# Minibinder variants against a HicA family toxin

The target was a bacterial HicA family toxin from a type II toxin-antitoxin system.

Target sequence: MPVTYDQFRQVLRKLGYELVRSRKHETWRLKLPDGTERTVRVSHQHGRDIPPPIFAEMLRQAGMTRDEFERWRRDP

Starting binder sequence: MTEKEGLKFLKATLANLKKAAKMGVPMKEIDREFENALLILEKKLSSEEVWDIVSKVADIYQELEDANR

Folding the sequences together gives this model.
């Protein structure tokens, strides 16, 4: 099932990411309990489907599997 | 490898993939080759540099997918 950029943003928010910059693209940041940070960059696209290779890259930067993403997407 | 060289590499890859699409190569295979190019960049550049490059070409790649649905 294809995933839109807005759907990815919703999952980032559920995980606790915050939008910290919005210039050429968005930068979302999560501070982890061990003091390290994860960042995910998101194109200014919204309702368009994320191309599969870009989706895979976004998942890698967020440190999650496709299955973990789908679980969070369904979580109200 | 510099970030500018990485961007040039990825744009050249996109040009080749556009030709492949016109020749009838399945979009699934084109997606795979694009992801392989991203993995090459990940080996040679920092995560920040790769993200800068990806953000600059994402719209171009989206257009390729839209044109070949």
């Amino acid at each position: 099932m294809p995933v839109t950029y807005d759907q990815f943003r919703q999952v980032l928010r559920k995980l606790g990411y915050e939008l910290v910059r919005s210039r050429k693209h968005e930068t979302w940041r999560l501070k982890l309990p061990d003091g390290t940070e994860r960042t995910v960059r998101v194109s200014h696209q919204h309702g368009r489907d994320i191309p599969p290779p870009i989706f895979a890259e976004m998942l890698r930067q967020a440190g999650m599997t496709r299955d973990e993403f789908e679980r969070w997407r369904r979580d109200p | 490898m510099t970030e500018k060289e990485g961007l040039k590499f990825l744009k050249a890859t996109l040009a080749n993939l556009k030709k492949a699409a016109k020749m009838g190569v399945p979009m699934k295979e084109i997606d795979r080759e694009f992801e392989n190019a991203l993995l090459i960049l990940e080996k040679k550049l920092s995560s920040e540099e790769v993200w800068d490059i990806v953000s600059k070409v994402a719209d171009i790649y989206q257009e390729l997918e839209d044109a070949n649905r």

All structures and binding outcomes described here were computed predictions, not measurements.

## Design 1: S47V

S47V left predicted binding unchanged from the starting sequence, which remained the template, meaning the best design so far. On binder helix 3, serine had only grazed target Q61, whereas valine packed against it. Binder L39 and E42 also gained packing on target R60 and E57, respectively, without any net benefit.

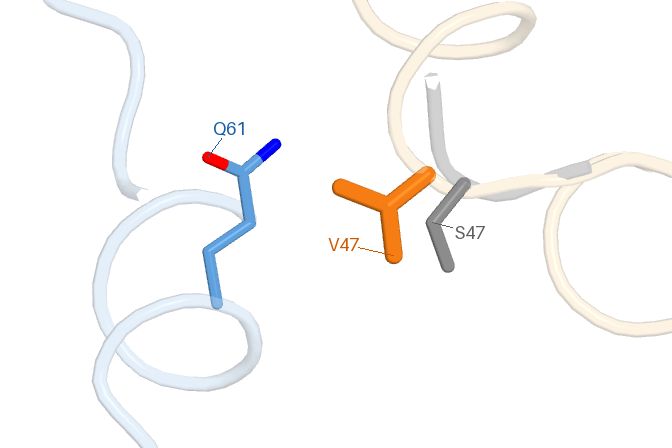
S47V beside target Q61, with the old side chain in gray, the new one in orange and target residues in blue. In every panel, a dashed line is a polar contact in that particular model; the description keeps to bonds found in a majority of the models.

## Design 2: E35D

E35D improved predicted binding and became part of the template. Aspartate keeps the negative charge at this helix 2 position on a shorter side chain. Both residues packed on target P53 and formed a salt bridge with R60, so their own contacts do not explain the gain. The added packing by binder L39 and E42 had also appeared in design 1, where it made no difference.

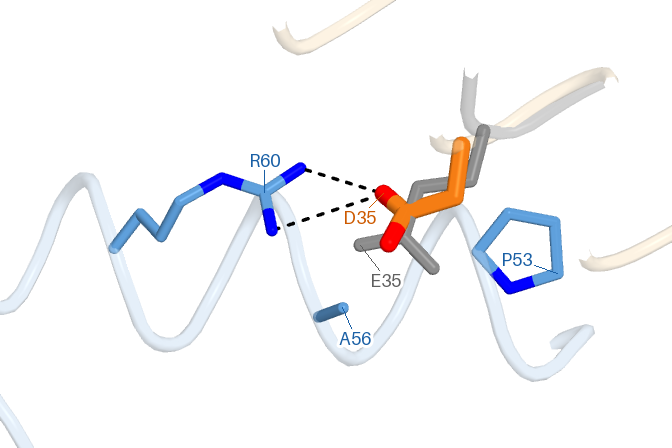
E35D with target P53, A56 and R60.

## Design 3: F34I+E42W

The predicted effect of F34I+E42W was strongly negative, and the pair was dropped. In the template's helix 2, F34 rested on target P53, while E42 lay against E57 and formed a salt bridge with R60. The variant could not be placed reliably on the target, so its contacts were unknown, and neither edit can be blamed individually.

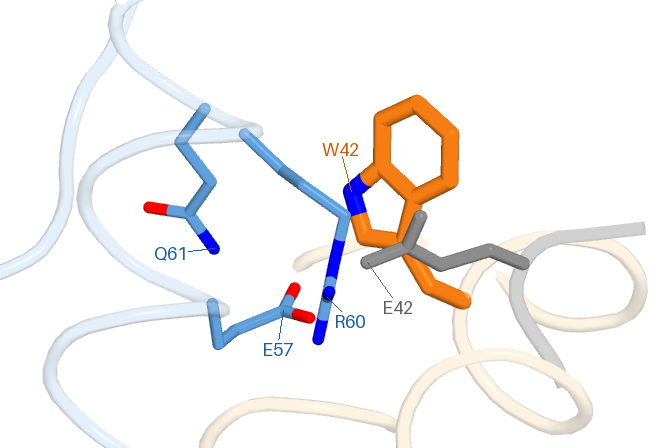
E42W with target E57, R60 and Q61.

## Design 4: Q62D

Q62D sharply reduced predicted binding and was not kept. From helix 3, glutamine had hydrogen-bonded to target Y5 and the backbone of D49 while packing on R48 and P51. No dependable binding arrangement emerged for the variant. Aspartate is shorter and lacks glutamine's hydrogen-bond donor, so it probably could not maintain that network.

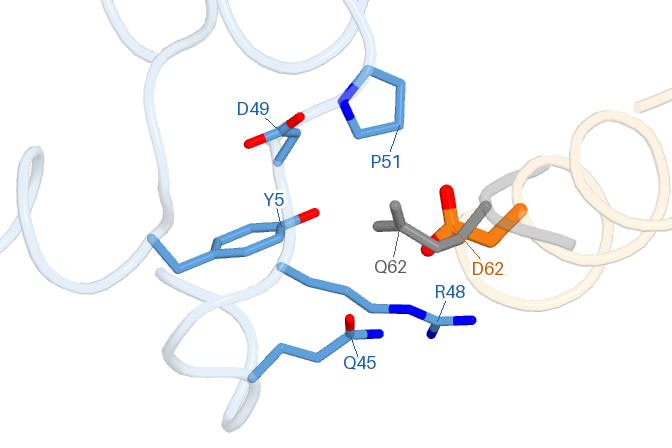
Q62D laid onto the template's pose, with target Y5, Q45, R48, D49 and P51.

## Design 5: L38I

With L38I, predicted binding stayed about the same, and the template kept leucine. This helix 2 side chain switched from target P53 to E57, while binder E42 lost its packing on E57. A differently branched hydrophobic residue of the same size seemed to be tolerated.

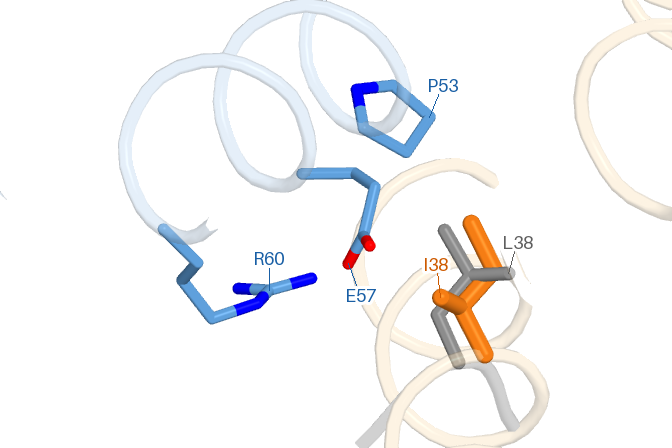
L38I with target P53, E57 and R60.

## Design 6: E65W

E65W greatly improved predicted binding and was carried forward. Near the end of helix 3, glutamate had packed only on target P51. Tryptophan spread across P2, D49, I50, P51 and P52, and its broad ring probably suited this proline-rich surface better than a flexible, charged side chain. Nearby, binder E63 gained a salt bridge with target R48, while binder Q62 and R69 gained packing on target Y5 and D49, respectively.

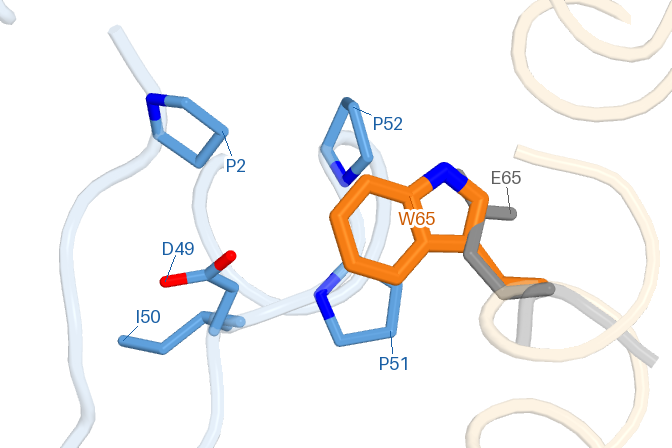
E65W with target P2, D49, I50, P51 and P52.

## Design 7: E48V+W51F

E48V+W51F had a neutral predicted effect, so the template stood. On helix 3, E48 had only brushed target R41, and valine found no stable partner. Binder W51 had packed on target R41, E57, M58 and Q61. The smaller phenylalanine kept R41 and Q61 and added T39, suggesting that the full tryptophan ring was dispensable, at least within this pair of edits.

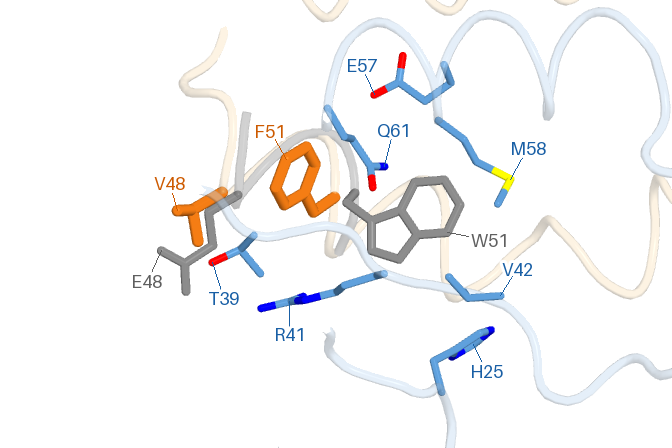
E48V+W51F with target H25, T39, R41, V42, E57, M58 and Q61.

## Design 8: D52W

Predicted binding was essentially unchanged by D52W, which was not retained. The helix 3 aspartate had formed a salt bridge with target R41, whereas tryptophan made no lasting contact. The bridge between binder E42 and target R60 disappeared too, so neither charge pair appeared essential.

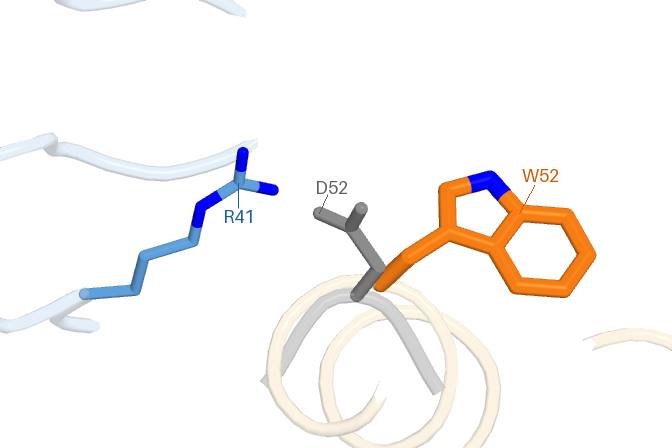
D52W with target R41.

## Design 9: D31W

D31W had a strongly negative predicted effect and was discarded. On helix 2, aspartate had packed on target P52 and P53, but tryptophan kept only P53. Across on helix 3, Y61 moved from target P53 to I54 and S43, S55 lost target H25, and D59 lost its hydrogen bond to target Q45. The bulky ring may have disturbed the seating of both helices.

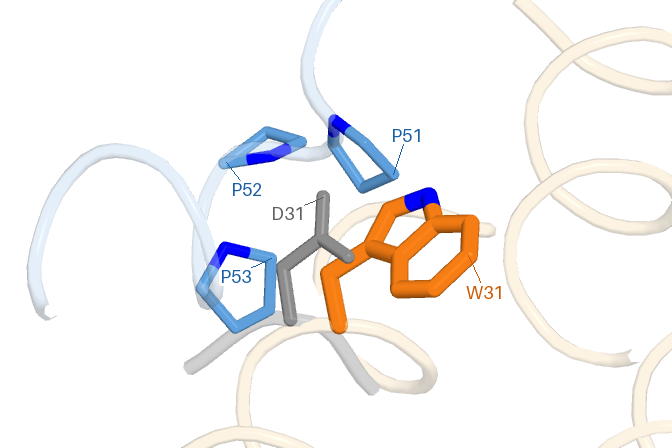
D31W with target P51, P52 and P53.

## Design 10: E63N

E63N made no appreciable difference to predicted binding, and glutamate stayed. Its salt bridge from helix 3 to target R48 gave way to a marginal contact from the shorter, neutral asparagine. That bridge apparently contributed little.

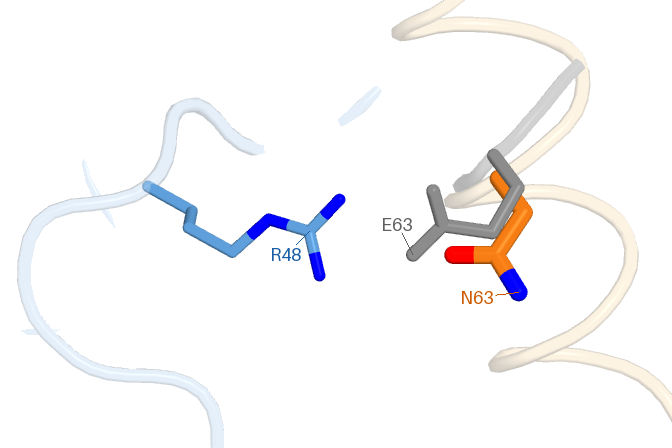
E63N with target R48.

## Design 11: L38H

L38H reduced predicted binding and was set aside. Histidine packed on target E57 instead of P53, while binder E42 and W51 lost packing on target R60 and M58, respectively. Isoleucine had made the same switch of partner harmlessly, so histidine's polarity or ring shape is a likelier cause than the loss of P53.

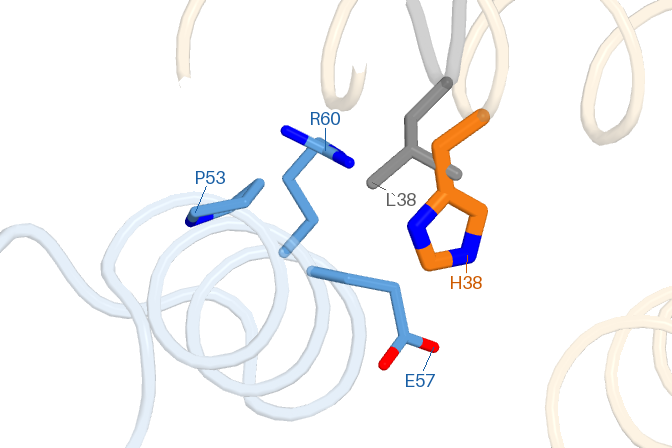
L38H with target P53, E57 and R60.

## Design 12: E42Q+W65I

Predicted binding was greatly reduced by E42Q+W65I, leaving the template as it was. Binder Q42 lacked the salt bridge to target R60 and hardly reached E57. Binder I65 retained only P51 from the target patch that tryptophan had covered. Hydrogen bonds from binder D59 and Q62 to target Q45 and Y5 also vanished. This design alone could not separate the two edits.

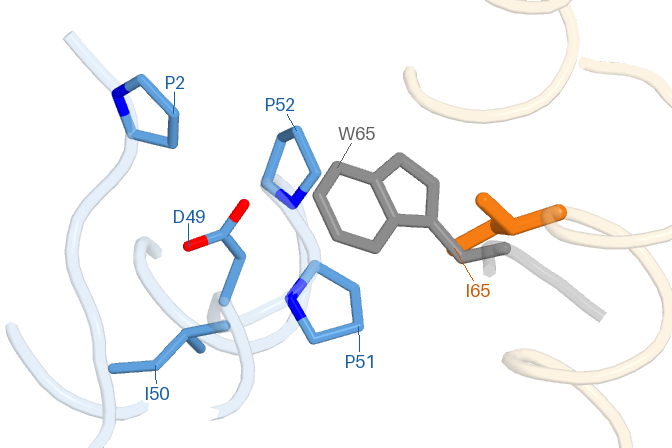
W65I with target P2, D49, I50, P51 and P52.

## Design 13: V50R

The predicted effect of V50R was neutral, and it was not adopted. Valine on helix 3 had scarcely met target E57, whereas the longer, positive arginine formed a salt bridge with it. Binder V54 gained packing on E57 as W51 lost it, so gains and losses may have cancelled.

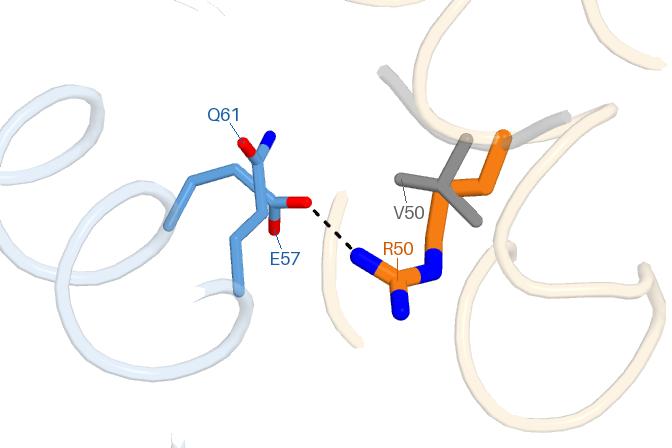
V50R with target E57 and Q61.

## Design 14: E42Q

E42Q alone left predicted binding about level and was not carried forward. Glutamate had been attracted to target R60 but sat near the like-charged E57. Glutamine exchanged both interactions for a hydrogen bond to E57, apparently an even trade. This points to W65I as the main cause of the loss in design 12.

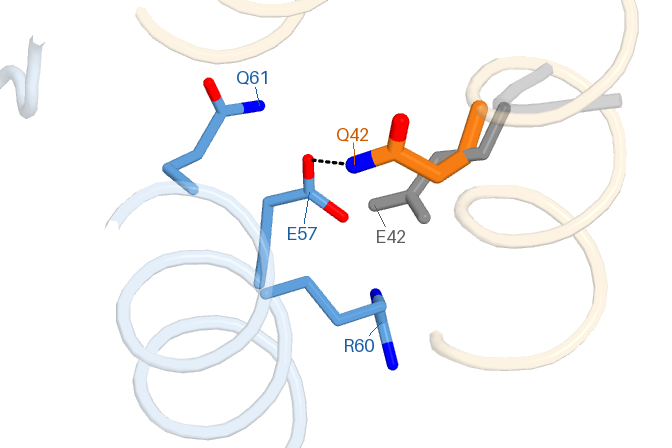
E42Q with target E57, R60 and Q61.

## Design 15: W51A

W51A had a positive predicted effect and entered the template. Alanine kept target Q61 but gave up R41, E57 and M58. Further along helix 3, V54 gained packing on target E57, the S55 backbone hydrogen-bonded to target H25, and D59 bonded to target S43. Removing the ring may have let the helix settle more favorably, which the still bulky phenylalanine of design 7 perhaps could not allow.

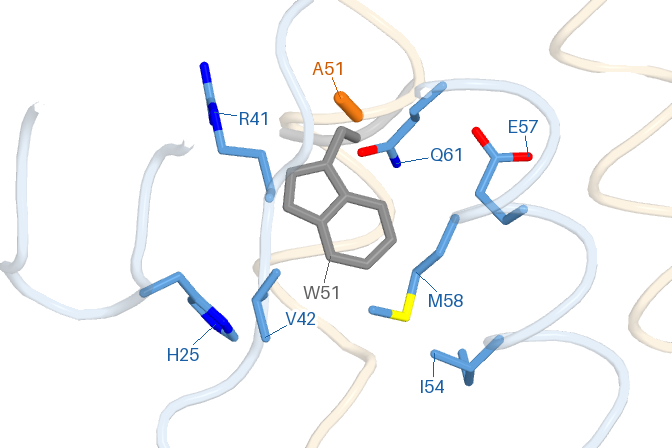
W51A with target H25, R41, V42, I54, E57, M58 and Q61.

## Design 16: L38I+E42Y

L38I+E42Y improved predicted binding, and both edits were kept. Binder I38 only skimmed target P53, E57 and R60, where leucine had packed on P53. Binder Y42 gave up the salt bridge to target R60 but removed the like-charge pairing with E57, packed on both and hydrogen-bonded to E57. Since L38I was neutral on an earlier template, tyrosine is the likelier contributor, although it was never tested alone.

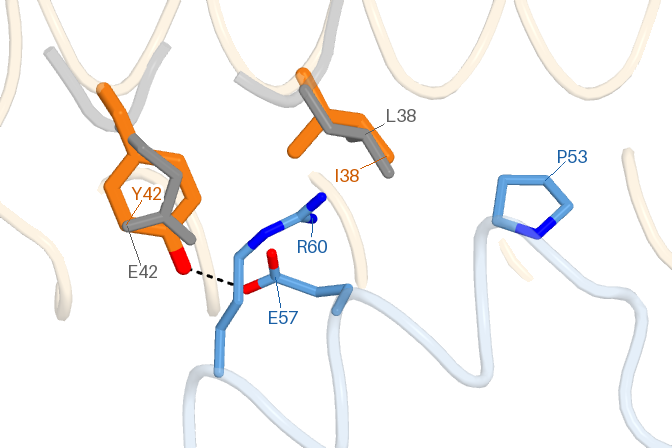
L38I+E42Y with target P53, E57 and R60.

## The final design

Design 16 was the best overall, carrying E35D+L38I+E42Y+W51A+E65W. Its predicted binding was greatly improved over the start, and its interface was modelled with confidence.

Final binder sequence: MTEKEGLKFLKATLANLKKAAKMGVPMKEIDREFDNAILILYKKLSSEEVADIVSKVADIYQELWDANR

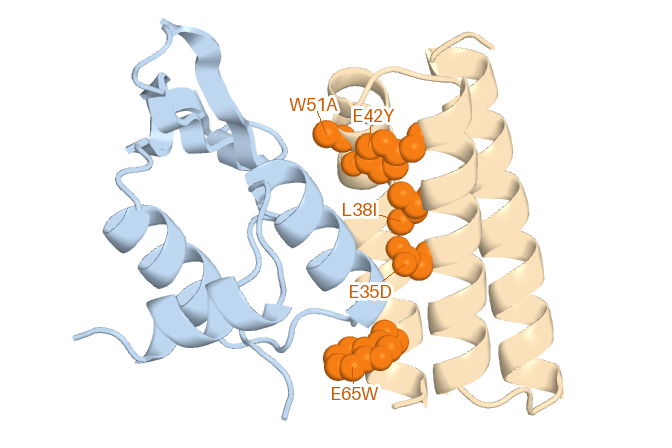
The final complex, with the target in pale blue, the binder in pale orange and side chains that differ from the start as orange spheres.

## What this target wants from a binder

The predictions favor close coverage of the target stretch from D49 to P53. A large aromatic at binder position 65 gave the biggest gain, with tryptophan lying across D49 to P52. Position 62 appears to need glutamine's reach and hydrogen bonding toward target Y5 and the D49 backbone. From helix 2, compact D31 and aromatic F34 rested on target P53, as did D35, whose short acidic side chain also paired with target R60.

Around target E57, R60 and Q61, the predictions favor an aliphatic residue at binder position 38, tyrosine at 42 (tested only with I38) and a small residue at 51. Binder acids also paired with target R41 and R48, although the bridges from D52 and E63 could each be lost with little predicted cost.

The edits to avoid are tryptophan at binder position 31, histidine at 38, aspartate at 62, the F34I+E42W combination and, most likely, shrinking W65 to isoleucine.